# Side-chain swaps in a nanobody against high-potential iron-sulfur protein

The target was high-potential iron-sulfur protein: MKTSRRHFLMLSVGMSSSLMLSRIAFADTADTLSEADPKAQAVGYKEDASMVDKAKFPAYTAGQTCANCSLFQGKATDTYGGCTLFGDKQVAARGWCSSYSNM

The starting nanobody, numbered sequentially along its chain, was: EVQLVESGGGVVQPGGSLRLSCAASGFTFRIVLEYWYRQAAGIERELIAAISGGGITSFVDSVKGRFTISRDNSENTMYLQMNSLRAEDTGLYYCARLERISRSGGGAEFKESWGQGTLVTVSS

The predicted pose of the binder on its target:
Amino acid sequence: MKTSRRHFLMLSVGMSSSLMLSRIAFADTADTLSEADPKAQAVGYKEDASMVDKAKFPAYTAGQTCANCSLFQGKATDTYGGCTLFGDKQVAARGWCSSYSNM
Amino acid sequence: EVQLVESGGGVVQPGGSLRLSCAASGFTFRIVLEYWYRQAAGIERELIAAISGGGITSFVDSVKGRFTISRDNSENTMYLQMNSLRAEDTGLYYCARLERISRSGGGAEFKESWGQGTLVTVSS
């Protein structure tokens, strides 16, 4: 690549391996699912399952959370974890959405 | 598997209206979400509207009150009605659908399908 310094922060090699990891990690670090996200709203996602709008989502039953949802990809101790439905977004373990499944 | 085709794009003046269609064909699983993204030149695409399989709709603030989304299940088609169009609404509009294809012991699988896009140009 080019002449040195500034590229180093974007696309480089060697020490750049660390930089490439930093860029990759940068892309992933803040991607929690927002309750304001239109997909989240359409499925009634809440970070706290007790806040679910039962009038709009009557299938919700107390005790259902992402932590016990078969789509959840986090560990038992994680506050947030991946969700198969939302791809690259993290969901709150105590949250819920209308795609909840425990089998 | 489902295939999605957008239509209804075109050139329109500011303040005008367009209705986009997203026609689905092929084998359909259970719809979880259908949604619209748009992409202006040089910008990452932006999710703008969604409708759930149960019909709950949502929108980003920049289009609330101007756009509506609906689905006609008998036609297997989703619509985006765009009113009061502005220059910043110019872009390539994509529809997408997320379907659930697994429902038992092995966990759920989802398939996301995308259309090819339809161009909307708002210019004076």

All structures and binding outcomes described here were predicted, with no affinity measurements behind them.

## 1. S52G

The CDR2 swap S52G made the nanobody more likely to bind, by the model. The starting design could not be placed reliably on the target, whereas the variant could, with G52 grazing target A42. Removing the serine side chain may have let the loop approach this helical residue. The variant became the current lead.

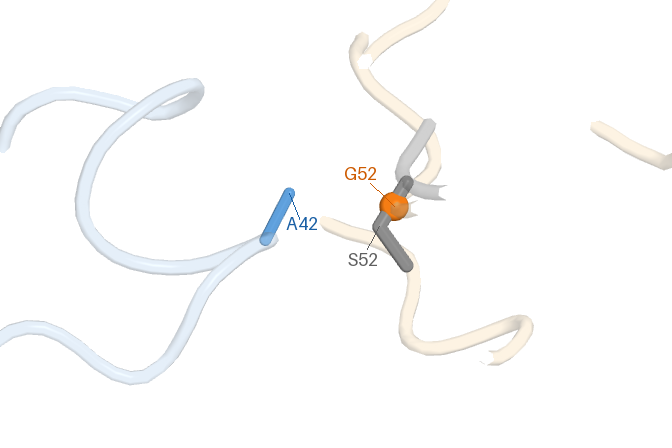
S52G beside target A42, with the old side chain in gray, the new in orange and the target in blue. Here and below, any dashes link polar atoms that lie close in one sampled model; the description keeps to bonds found in a majority of the models.

## 2. S58E and A108M

Combining S58E in CDR2 with A108M in CDR3 was expected to reduce affinity sharply. S58 had rested against target P38 and Q41, hydrogen-bonding to the P38 backbone, while A108 had skimmed target L71. No dependable complex emerged with the longer side chains, and neither swap could be blamed alone.

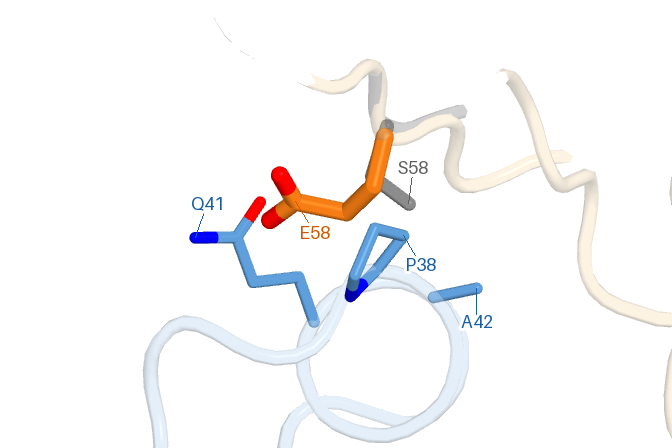
S58E, overlaid on the earlier pose, with target P38, Q41 and A42.

## 3. V32N and A108Y

V32N in CDR1, together with A108Y, gave a poorer predicted binder. V32 had lain against target L85 and A108 close to target L71, but the variant's placement was uncertain. A polar amide beside leucine, the bulk of tyrosine, or both could have been responsible.

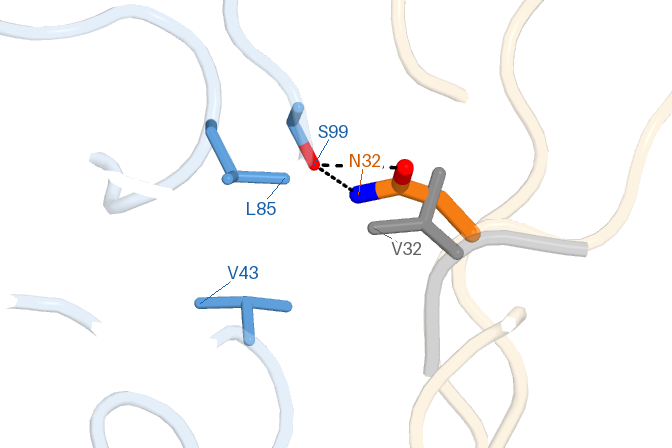
V32N with target V43, L85 and S99.

## 4. S58G

S58G was expected to enhance affinity greatly. Glycine gave up the serine's hydrogen bond and lay only lightly against target P38, Q41 and A42, and binder Y37 lost its hydrogen bond to target K39. In exchange, binder A50 met K39 and the backbone of binder F59 hydrogen-bonded to Q41. Removing the side chain probably let CDR2 settle more favorably along the helix. This variant became the current lead.

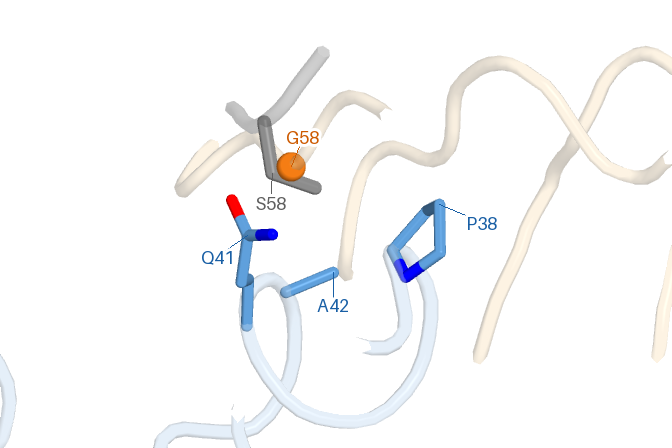
S58G with target P38, Q41 and A42.

## 5. E112M

In CDR3, E112M was predicted to be severely damaging. E112 had made only marginal contact with target K39, yet the variant had no convincing binding mode. Attraction between glutamate and lysine, which needs no tight packing, may have been lost.

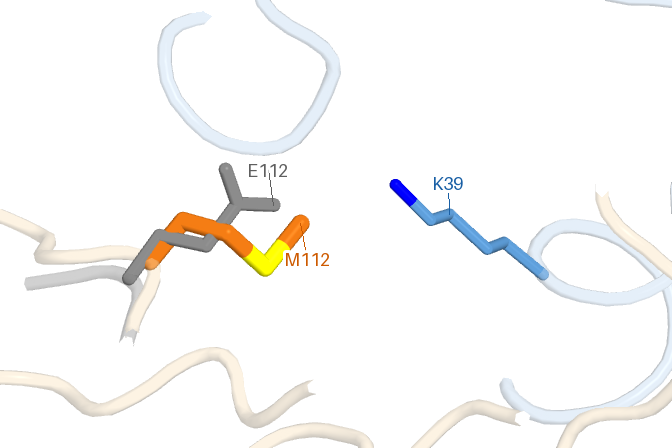
E112M, overlaid on the earlier pose, with target K39.

## 6. F59G

The CDR2 swap F59G was predicted to be tolerated, with essentially no change in binding. Glycine kept the backbone hydrogen bond to target Q41, suggesting that this position contributed through its main chain and had little need of the ring. The current lead retained F59.

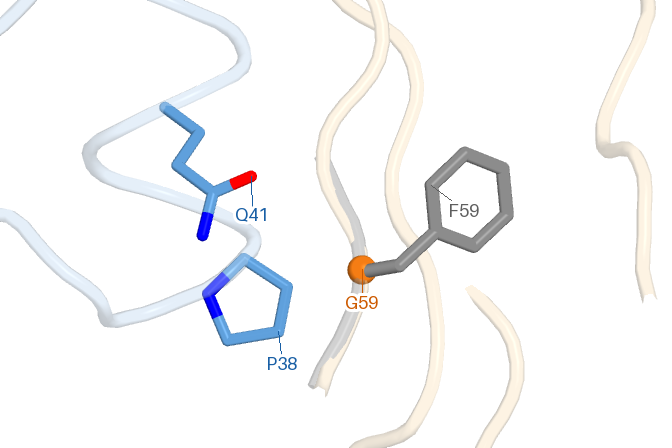
F59G with target P38 and Q41.

## 7. I51L and G58W

With I51L and G58W in CDR2, the nanobody was far less likely to bind, by the model. Both original residues had brushed target A42, with G58 also near P38 and Q41, and the variant could not be positioned with confidence. Crowding by tryptophan was plausible, although I51L was never examined alone.

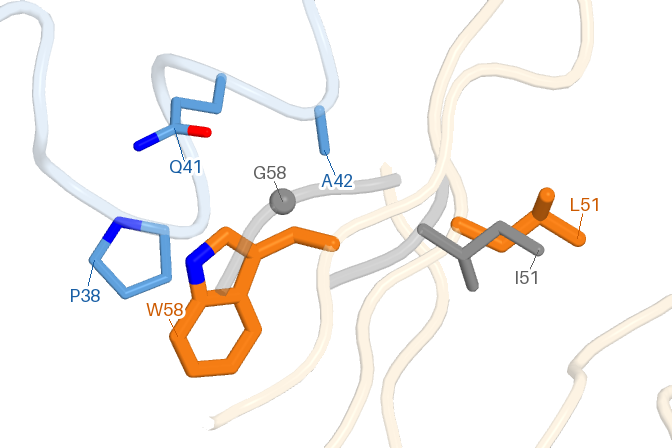
G58W and I51L with target P38, Q41 and A42.

## 8. G58F

G58F alone produced a much poorer predicted binder. The glycine's light contacts with target P38, Q41 and A42 gave way to an uncertain placement, suggesting that there was no room for an aromatic ring against the helix.

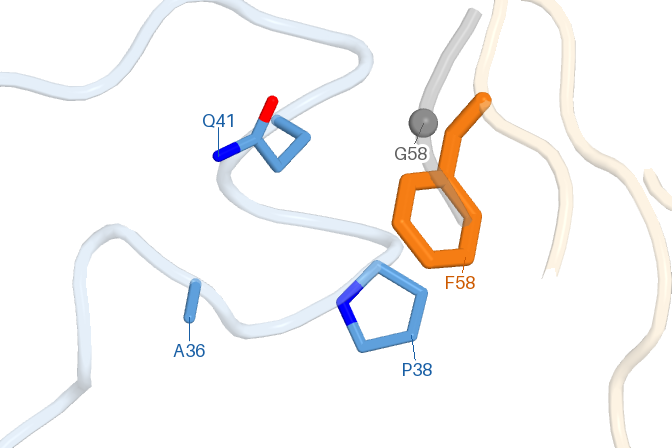
G58F with target A36, P38 and Q41.

## 9. G58E

A large reduction in affinity was expected from G58E. Glycine had fitted beside target P38, Q41 and A42, whereas glutamate yielded no reliable complex. Size was again a likely cause, perhaps compounded by repulsion from nearby target D37.

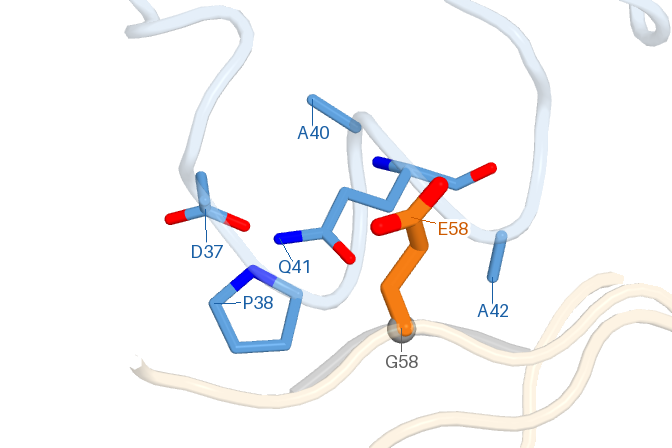
G58E, overlaid on the earlier pose, with target D37, P38, Q41 and A42.

## 10. G58A

The G58A variant was expected to be a weaker binder. Alanine pressed against target P38 and Q41, and binder V32 sat more firmly on target L85. However, binder A50 lost its packing against target K39, and binder F59 its backbone hydrogen bond to Q41. Even a methyl group apparently disturbed the fit of the neighboring backbone.

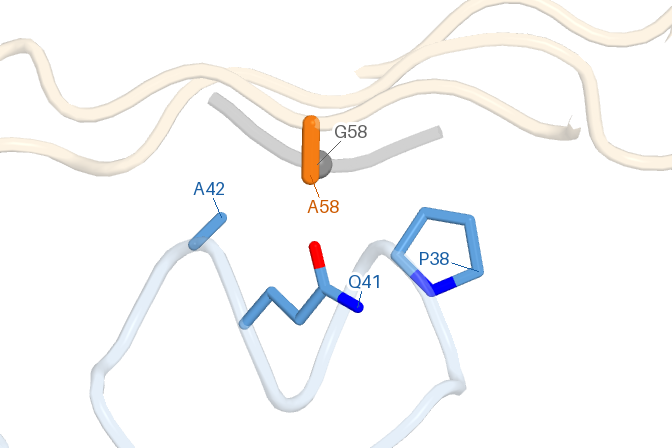
G58A with target P38, Q41 and A42.

## 11. F59V

F59V was predicted to be damaging. The nanobody adopted a different orientation, in which V59 grazed target T84 and the backbone bond to target Q41 was gone. Since glycine had been tolerated, the missing ring was an unlikely cause; valine's branching next to the main chain may have interfered instead.

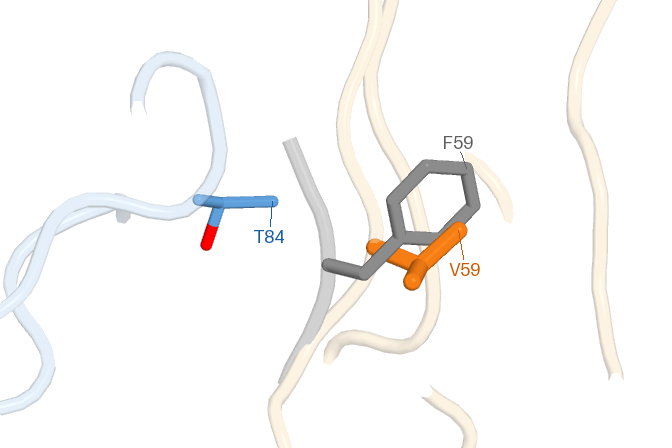
F59V near target T84, with the earlier binder overlaid on the new pose.

## 12. V32Y

By the model, V32Y left the nanobody much less likely to bind. Valine had been in loose contact with target L85 and S99, and no trustworthy arrangement was found for tyrosine. Its ring was probably too large for that space.

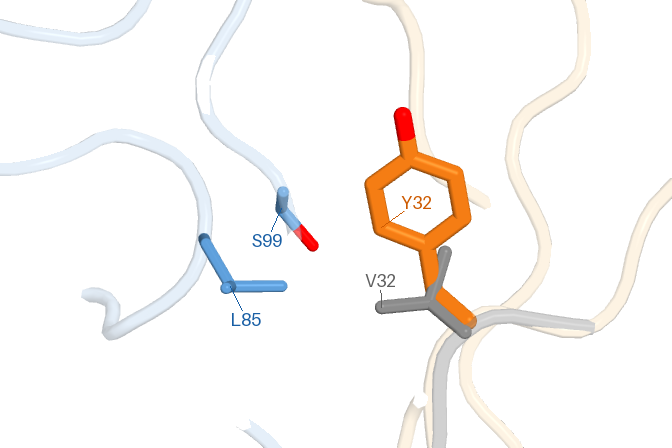
V32Y, overlaid on the earlier pose, with target L85 and S99.

## 13. Y35F and T57V

Pairing Y35F in CDR1 with T57V in CDR2 was expected to reduce affinity greatly. Y35 had leaned on target K39, and T57 had skimmed target Q41 and A42. In the rearranged complex, F35 met target M103 and V57 just reached target L85. Each swap removed a hydroxyl, but the contacts did not reveal which mattered.

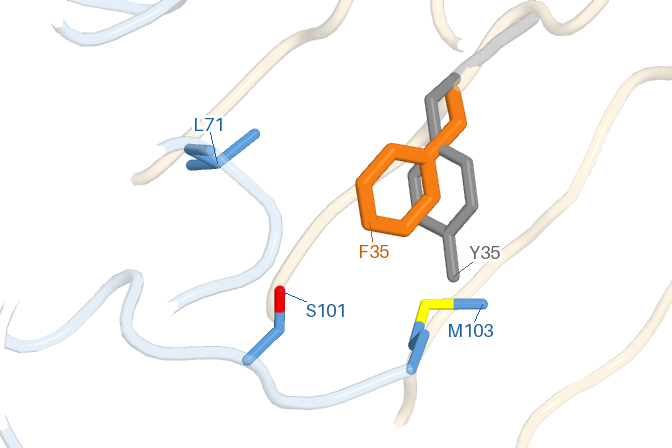
Y35F near target L71, S101 and M103, with the earlier binder overlaid on the new pose.

## 14. E112R

The charge reversal E112R gave a far poorer predicted binder. The glutamate had sat at the edge of target K39, while the arginine variant had no well-defined placement. Together with E112M, this suggested a preference for negative charge near that lysine.

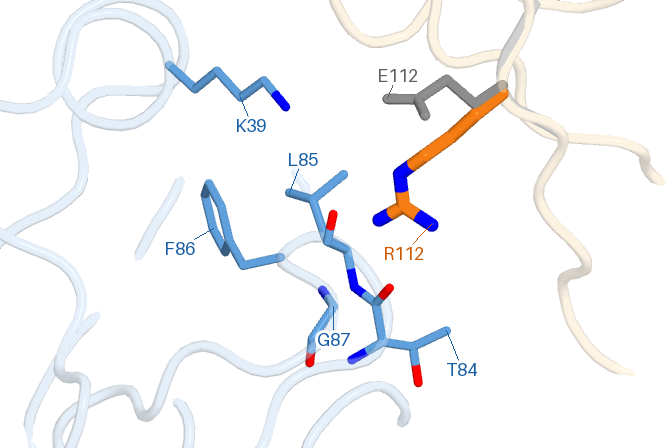
E112R, overlaid on the earlier pose, with target K39 and T84 to G87.

## 15. Y35Q

Y35Q was predicted to be highly damaging. The tyrosine's contact with target K39 disappeared as the nanobody shifted, leaving Q35 loosely against target L71, S101 and M103. A polar amide may have been a poor partner for the hydrocarbon portion of the lysine.

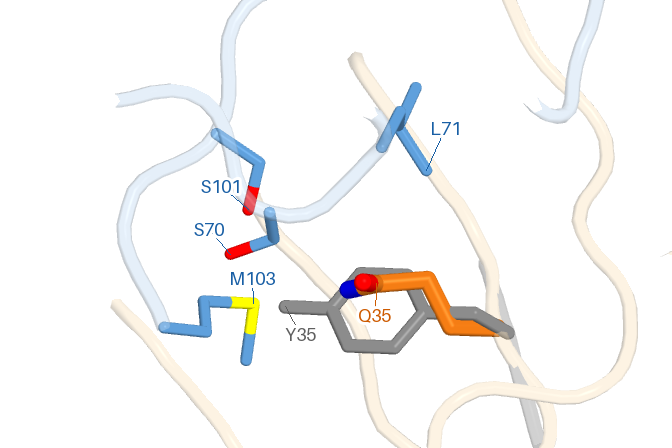
Y35Q near target S70, L71, S101 and M103, with the earlier binder overlaid on the new pose.

## 16. V32I and Y35L

The variant carrying V32I and Y35L was expected to be a stronger binder. I32 kept the light contacts with target L85 and S99, and L35 took over the packing against target K39, although binder A50 lost its own. These similar contacts did not readily explain the gain, which may have reflected a better fit of the aliphatic side chains. Both swaps entered the current lead.

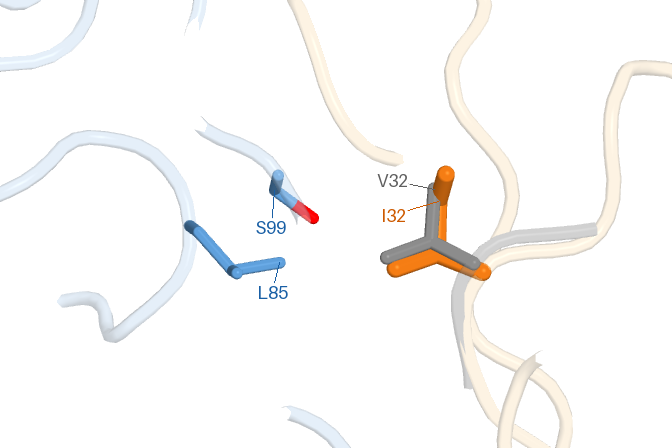
V32I with target L85 and S99.

## 17. L35Y

Restoring tyrosine through L35Y was expected to reduce affinity. Either residue lay against target K39, and binder A50 regained its contact there, but binder L98 in CDR3 lost its packing against target L85. Because I32 was unchanged, this step isolated an advantage for leucine, possibly through better seating of CDR3. The current lead kept L35.

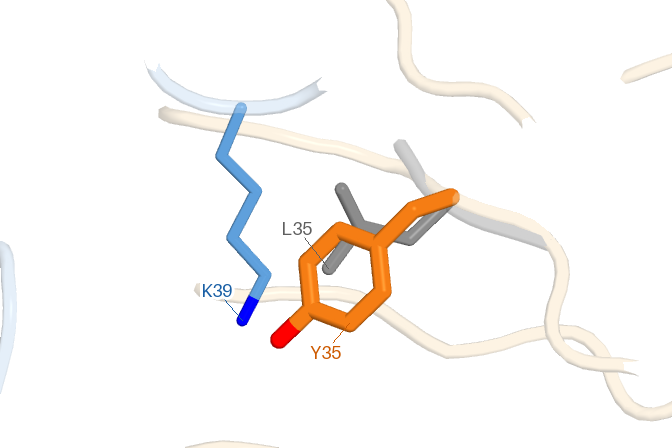
L35Y with target K39.

## What the target wants from a binder

The best design carried V32I, Y35L, S52G and S58G and was a far better predicted binder than the start, although its interface was modelled with only moderate confidence.

Its sequence was: EVQLVESGGGVVQPGGSLRLSCAASGFTFRIILELWYRQAAGIERELIAAIGGGGITGFVDSVKGRFTISRDNSENTMYLQMNSLRAEDTGLYYCARLERISRSGGGAEFKESWGQGTLVTVSS

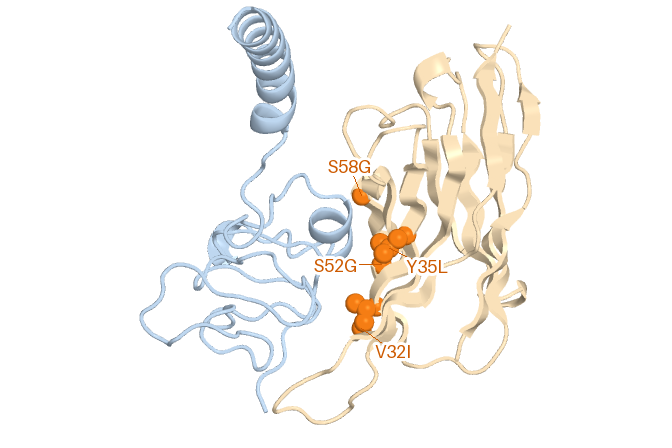
The final complex, with the target in pale blue, the binder in pale orange and side chains that differ from the start as orange spheres.

The predictions favored a largely nonpolar surface over the target helix from P38 to V43. Binder L47, A50 and V60 covered P38, while L33, L35 and L47 met K39, with L33 also reaching V43. Binder I56 lay against target A42, K56 and F57. From CDR3, L98 and F110 engaged the target's loop residue L85, and F110 extended to L71 and T84.

Within the binder, the model preferred glycine to serine at 52, and glycine to every alternative tried at 58. Position 59 supplied a backbone hydrogen bond to target Q41, which phenylalanine and glycine both allowed. Leucine was favored at 35 and glutamate at 112, both near target K39. Valine or isoleucine suited 32, with no separate benefit established for isoleucine. The predictions argued against added bulk at 58, valine at 59, tyrosine at 32, glutamine at 35 and loss of the negative charge at 112.